Interviewer: What is the target, and where is the site?

Designer: It is a protein annotated as an antibiotic biosynthesis monooxygenase, from Nitrosovibrio sp. Nv17. The site spans helices, strands and connecting loops, and the binder is a nanobody.

Interviewer: The target sequence is: MVLYFVASMATPATRRGRPFGPGVRAMLAVIYRWKLHAGKEKAFIQAWSRMTALVRRHHGSRGSRLHKAGDETYLAYAQWPDRQTFMAFLAHAPTPAEARLLQSMQDCTKQSFERMEMDMVAGRLDAP

The starting nanobody is: QVQLVESGGGSVQAGGSLRLSCAASGVPPSIEAQGWFRQAPGKQREFVAAIFLRDGSTYYADSVKGRFTITRDNAKNTMYLQMDSLKPEDTAVYYCNAKEKLPGMSNKDYWGQGTQVTVSS

Predicted starting complex, target first:
Amino acid sequence: MVLYFVASMATPATRRGRPFGPGVRAMLAVIYRWKLHAGKEKAFIQAWSRMTALVRRHHGSRGSRLHKAGDETYLAYAQWPDRQTFMAFLAHAPTPAEARLLQSMQDCTKQSFERMEMDMVAGRLDAP
Amino acid sequence: QVQLVESGGGSVQAGGSLRLSCAASGVPPSIEAQGWFRQAPGKQREFVAAIFLRDGSTYYADSVKGRFTITRDNAKNTMYLQMDSLKPEDTAVYYCNAKEKLPGMSNKDYWGQGTQVTVSS
């Protein structure tokens, strides 16, 4: 049985955009966590989704994913291109639309937790 | 109870300088940032500059970067905005702001009364 050595598959050259190589710390991630009132999950997800869209559209967020992490517990993993962009978002005054969406999320929430800010130091995730 | 009091506003010719001060009292430990916003007639209030208390990092709107400098004197509990190379477009009421970190995605804003800055041609 003869195995053909396939010449190294041309890995598409890694785009030279935003590497996570040595000396680069371009990406910030933020973890949010909530415990919801029972029966409020659909309303929370709707408000969260709309708020996340506004933050991405108007404040430079790279988006977020919302996860269910057990009964009533929800966790969002948000990404930002850099800490400067996130801090500008934190410094802004909420618009009336943002304030209404944040209130809707709070109305669904039994308990909220302090956010966690994380600098990315390595990345090896596959595309979904 | 948080109180923020601005001072140092006034009139100046284009190219001139002003220094705004914001004296703070009743500041809870959960305040994460202080900053300046401004509002010109007929416009929405806009971000100018912020300083984060944990690490002293500063952030500026693009329109003022390189001309304005935010600083804080921790001993006096006072924040400053040094405004250099002023332009008529900088004419506005300037508001001191403090932002309290709340659980979840919520923050609470505290505002001063505002101080007028007028830059004439």

How should I read the results?

Designer: Both the structures and the verdicts on binding are computed rather than measured. Each mutant is compared with the baseline, the best design so far. Numbering is sequential along each chain, with no antibody scheme, and mutations are always in the binder.

Interviewer: Would you expect Y59E, K99P and K101R together to loosen the binder's hold?

Designer: Yes, the predicted hold is far looser, with no reliable pose. In the baseline, CDR2's Tyr59 rests on target Gln84 and Met87. In CDR3, Lys99 hydrogen-bonds to the backbone of target Leu90 and His92, and Lys101 forms a salt bridge with target Glu114. Proline cannot donate those hydrogen bonds, but any of the mutations could be responsible.

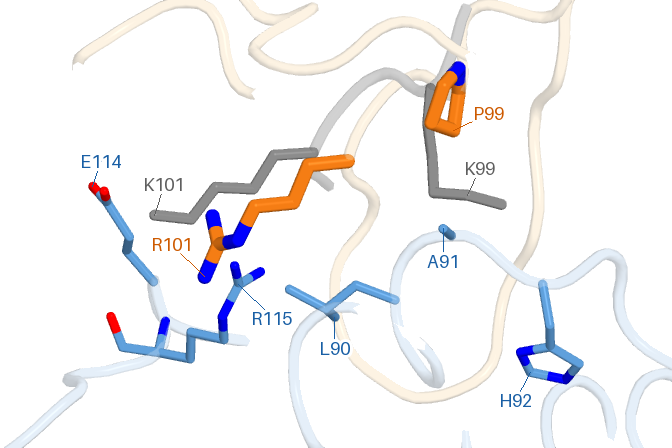
K101R and K99P laid onto the earlier pose near target Leu90, His92, Glu114 and Arg115, with old side chains gray, new ones orange and target residues blue. Each close-up shows one of several predicted models, with close polar atoms joined by dashes; the text goes by what most predictions agree on, which may be fewer bonds.

Interviewer: Does P103Q compromise binding?

Designer: No, it roughly matches the baseline in the prediction. Glutamine lies against target Ser112 and Phe113 just as proline does, so this CDR3 position seems not to need the ring. Pro103 stays.

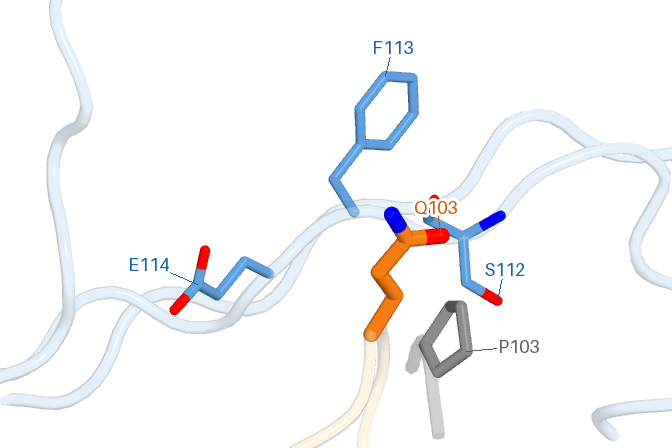
P103Q beside target Ser112, Phe113 and Glu114.

Interviewer: Does binding rise after F52S?

Designer: No, predicted binding falls. Phe52 in CDR2 covers target Met87 and Leu90, and the mutant has no dependable pose. A small, polar serine probably leaves that hydrophobic patch uncovered.

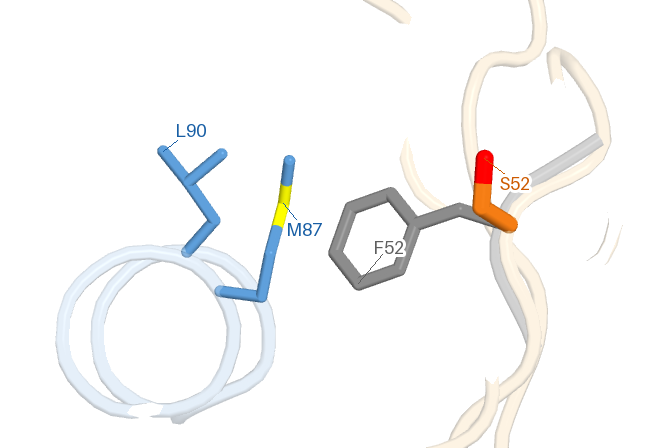
F52S laid onto the earlier pose, with target Met87 and Leu90.

Interviewer: Would A50L loosen the hold?

Designer: Yes, the modelled hold loosens, and the placement becomes uncertain. Ala50 in CDR2 only grazes target Ala91, and there may be too little room for leucine.

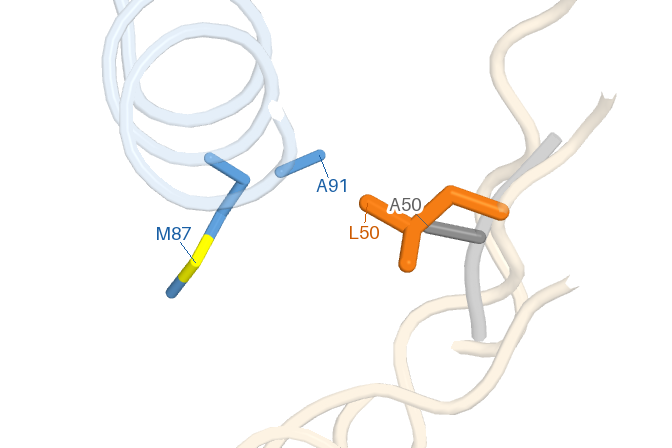
A50L near target Met87 and Ala91.

Interviewer: Does K99W compromise binding?

Designer: Yes, it is predicted to, and no convincing pose emerges. Lysine reaches the backbone of target Leu90 and His92 with a flexible, charged hydrogen-bond donor, which a rigid tryptophan presumably cannot imitate.

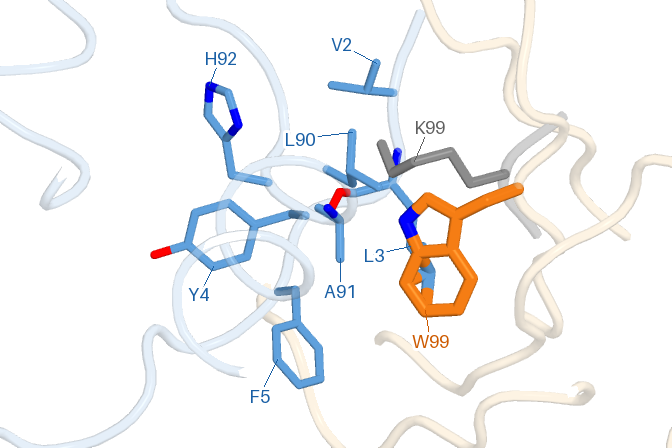
K99W with target residues including Leu90, Ala91 and His92.

Interviewer: Does binding rise after Y59V with K99R?

Designer: Yes, computed binding rises sharply. Arg99 keeps lysine's hydrogen bonds and adds one to the backbone of target Ala91, plausibly because its guanidinium offers more donors. Val59 sits on target Met87 and Ala88, where tyrosine met Gln84 and Met87. Elsewhere, binder Ser57 gains contact with target Met87, binder Thr58 makes a backbone hydrogen bond to target Gln84, and binder Met105 reaches target Leu102. The credit cannot be divided, and both mutations enter the baseline.

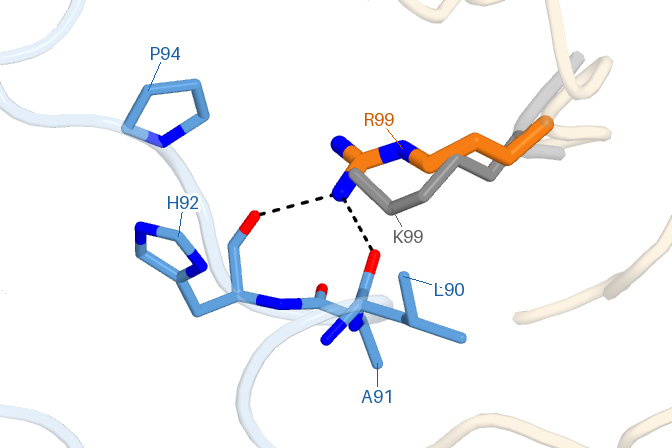
K99R beside target Leu90, Ala91, His92 and Pro94.

Interviewer: Would you expect V59Y with M105P to loosen the hold?

Designer: Yes, greatly, and the prediction gives no trustworthy pose. The mutant gives up valine's fit on target Met87 and Ala88, and replaces the CDR3 methionine lying against target Tyr32, Trp34 and Leu102. The pair does not reveal which matters more.

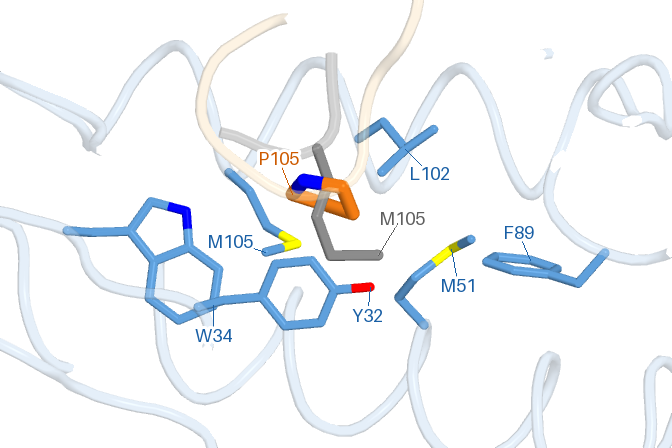
M105P with target residues including Tyr32, Trp34 and Leu102.

Interviewer: Do R54Q, S57F and R99I compromise binding?

Designer: Yes, severely in the model, which cannot place the binder with confidence. Glutamine removes a like charge near target Arg83, and phenylalanine adds bulk where Ser57 meets target Met87. Isoleucine cannot make Arg99's hydrogen bonds, a likely cost, though it is not isolated here.

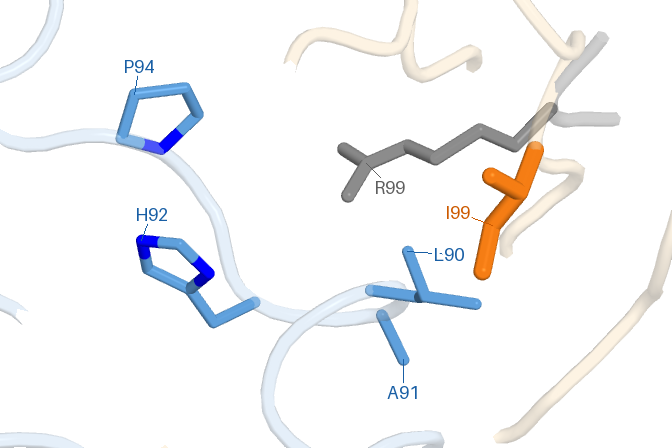
R99I near target Leu90, Ala91, His92 and Pro94.

Interviewer: Does binding rise after P28N, V59Y and D109E?

Designer: No, predicted binding falls steeply, and the pose shifts. Tyr59 touches and hydrogen-bonds to target Arg83, leaving valine's place on Met87 and Ala88. Glu109 meets target Leu90 and Ala91, whereas aspartate had no stable contact, and position 28 has none before or after. Binder Phe52 loses target Leu90, and the framework's Phe37 and Phe47 change partners. The new contacts apparently do not repay the displacement.

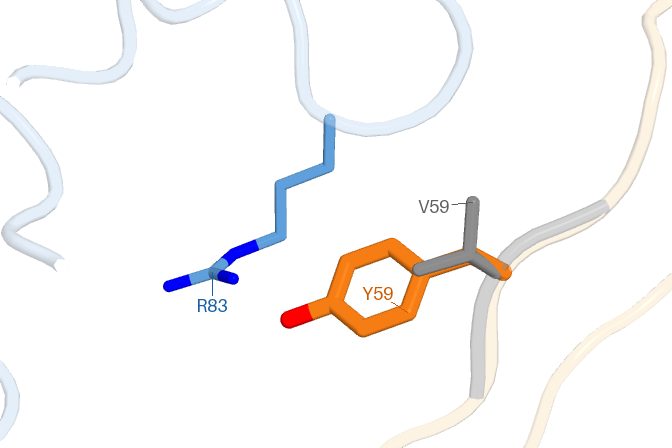
V59Y beside target Arg83, with the old binder laid onto the new pose.

Interviewer: Would S106Y loosen the hold?

Designer: Yes, the computed hold is looser. Ser106 in CDR3 just brushes target Gln106, while tyrosine lies against both Leu102 and Gln106. That added contact does not explain the loss.

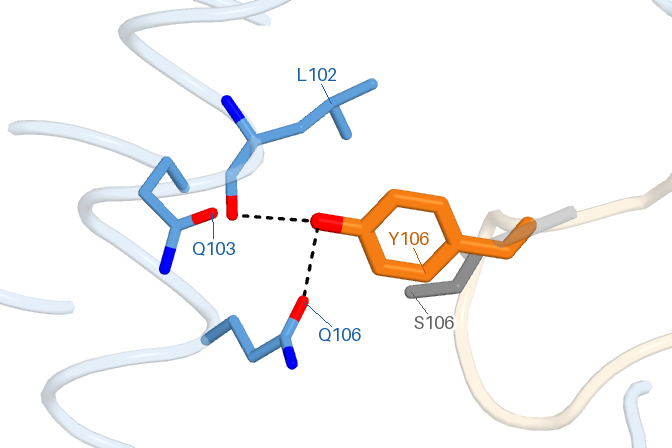
S106Y near target Leu102, Gln103 and Gln106.

Interviewer: Does T58A compromise binding?

Designer: Yes, according to the prediction. This CDR2 residue's backbone hydrogen bond to target Gln84 survives, so the contacts give no reason. Threonine's branched side chain may help hold the local shape.

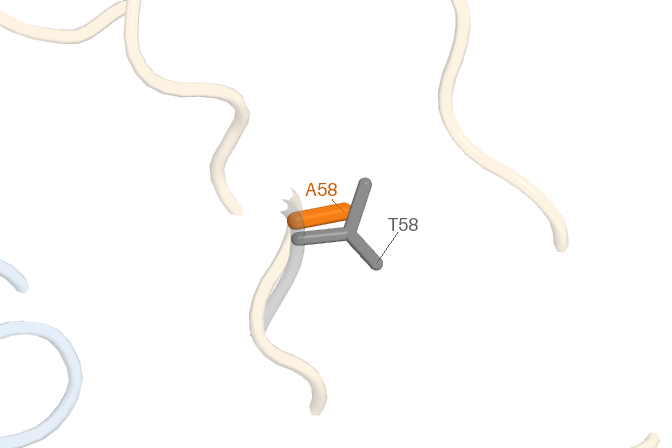
T58A, with no target residue close enough to be drawn.

Interviewer: Does binding rise after S57Y with G104S?

Designer: No, modelled binding falls. Tyr57 keeps target Met87 and adds Arg83. Ser104 keeps glycine's backbone-to-backbone hydrogen bond with target Phe113 and adds a bond to Trp34. However, binder Thr58 loses its bond to target Gln84, perhaps because the neighbouring tyrosine displaces it. Neither mutation is isolated.

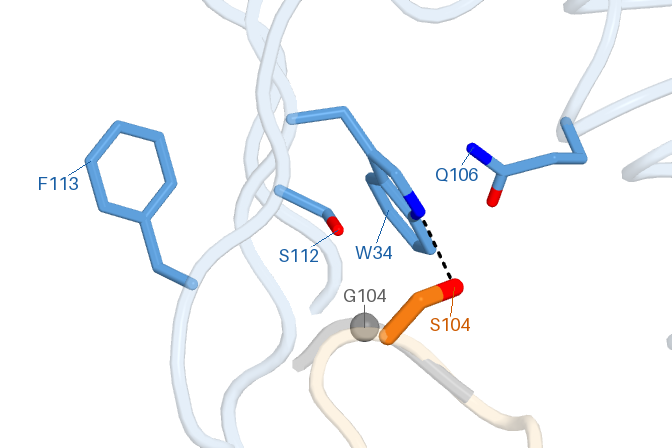
G104S beside target Trp34, Gln106, Ser112 and Phe113.

Interviewer: Would you expect V59L to loosen the hold?

Designer: Yes, it is predicted to be much looser, with no settled pose. Leucine is also hydrophobic, so valine's short, branched shape may be what suits target Met87 and Ala88. Size alone is an incomplete explanation, since the starting design accommodates tyrosine with somewhat different contacts.

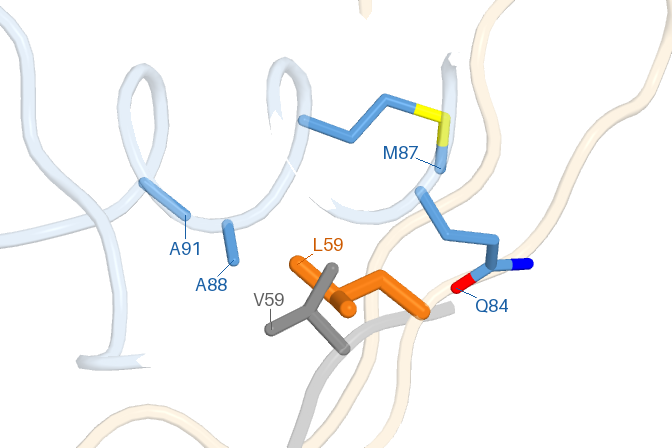
V59L near target Gln84, Met87, Ala88 and Ala91.

Interviewer: Does N107F compromise binding?

Designer: No, it is a predicted improvement and joins the baseline. Asn107 in CDR3 has no lasting contact, while phenylalanine lies against target Pro94. Aromatic rings pair well with proline, which probably outweighs binder Arg99 losing its bond to target Ala91.

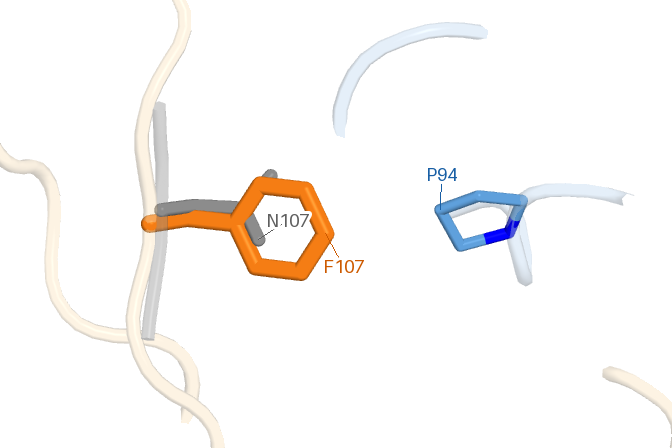
N107F beside target Pro94.

Interviewer: Does binding rise after S30G, M105P and S106Y?

Designer: Yes, predicted binding rises, and all three are carried forward. Pro105 keeps methionine's contacts with target Tyr32, Trp34 and Leu102, though not Phe89. Tyr106 lies against target Leu102 and Gln106, and now hydrogen-bonds to the Gln106 backbone. Position 30 in CDR1 has no steady contact either way, but binder Glu32 is no longer close to the like charge of target Glu117.

S106Y alone was unfavourable on an earlier baseline, and M105P was part of a much weaker mutant, so context seems to matter. Proline might position the tyrosine, but Gly30 or Phe107 could also contribute.

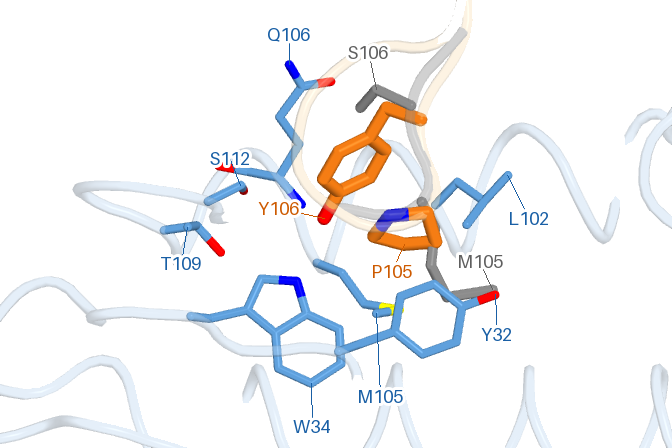
M105P and S106Y with target residues including Tyr32, Trp34, Leu102 and Gln106.

Interviewer: Would P28L loosen the hold?

Designer: No, the modelled hold is about the same. Neither residue at this CDR1 position stays in touch with the target. Binder Arg54 is no longer near target Arg83, to no evident benefit, and Pro28 stays.

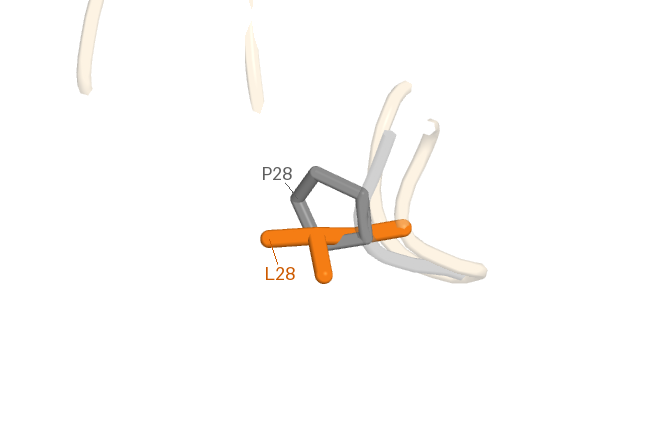
P28L, with no target residue near enough to be drawn.

Interviewer: Does F52K with P105G compromise binding?

Designer: Yes, heavily in the prediction, and no reliable pose remains. Lysine brings a charge to the position covering target Met87 and Leu90. Glycine removes the ring resting on target Tyr32, Trp34 and Leu102, and adds flexibility. Both plausibly hurt, though their shares are unknown.

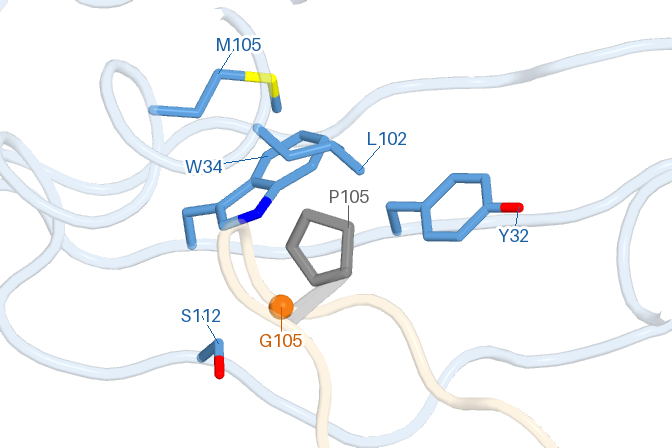
P105G near target Tyr32, Trp34, Leu102, Met105 and Ser112.

Interviewer: Which design is best overall?

Designer: The one carrying S30G, Y59V, K99R, M105P, S106Y and N107F. It is predicted to bind far better than the start, with a confidently modelled interface.

Its sequence is: QVQLVESGGGSVQAGGSLRLSCAASGVPPGIEAQGWFRQAPGKQREFVAAIFLRDGSTVYADSVKGRFTITRDNAKNTMYLQMDSLKPEDTAVYYCNAREKLPGPYFKDYWGQGTQVTVSS

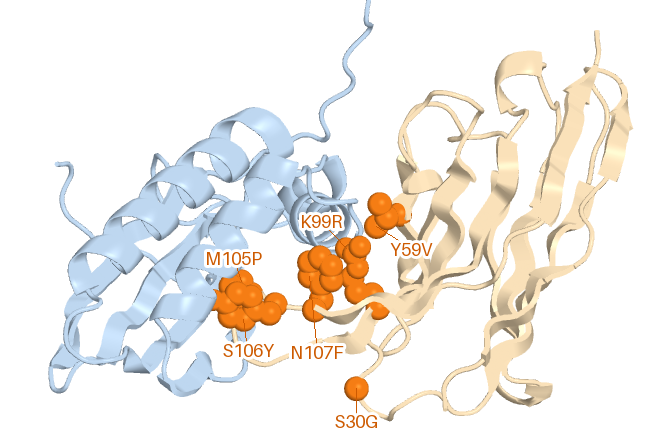
The whole final complex, with the target pale blue, the binder pale orange and side chains that differ from the start as orange spheres.

Interviewer: So what does this target want from a binder?

Designer: The predictions favour hydrophobic cover around target Met87, Ala88 and Leu90, from an aromatic Phe52 and a compact Val59, with Ala50 kept small and Thr58 retained. Position 99 does best with a long, positive donor, here arginine, reaching the backbone of target Leu90 and His92.

Further along CDR3, they favour Gly104 pairing with the backbone of target Phe113, Pro105 and Tyr106 together against the target's Tyr32, Trp34, Leu102 and Gln106, and an aromatic ring at 107 on target Pro94. Binder Glu32, Arg54 and Lys101 form modelled salt bridges with target Arg115, Glu117 and Glu114 respectively, though none is tested alone. Positions 28 and 103 tolerate the single substitutions tried.

The predictions argue against serine at 52, leucine at 50 or 59, and giving up the flexible donor at 99. They also caution against chasing extra contacts that come with a shifted pose or a lost backbone hydrogen bond, unless the design as a whole is predicted to gain.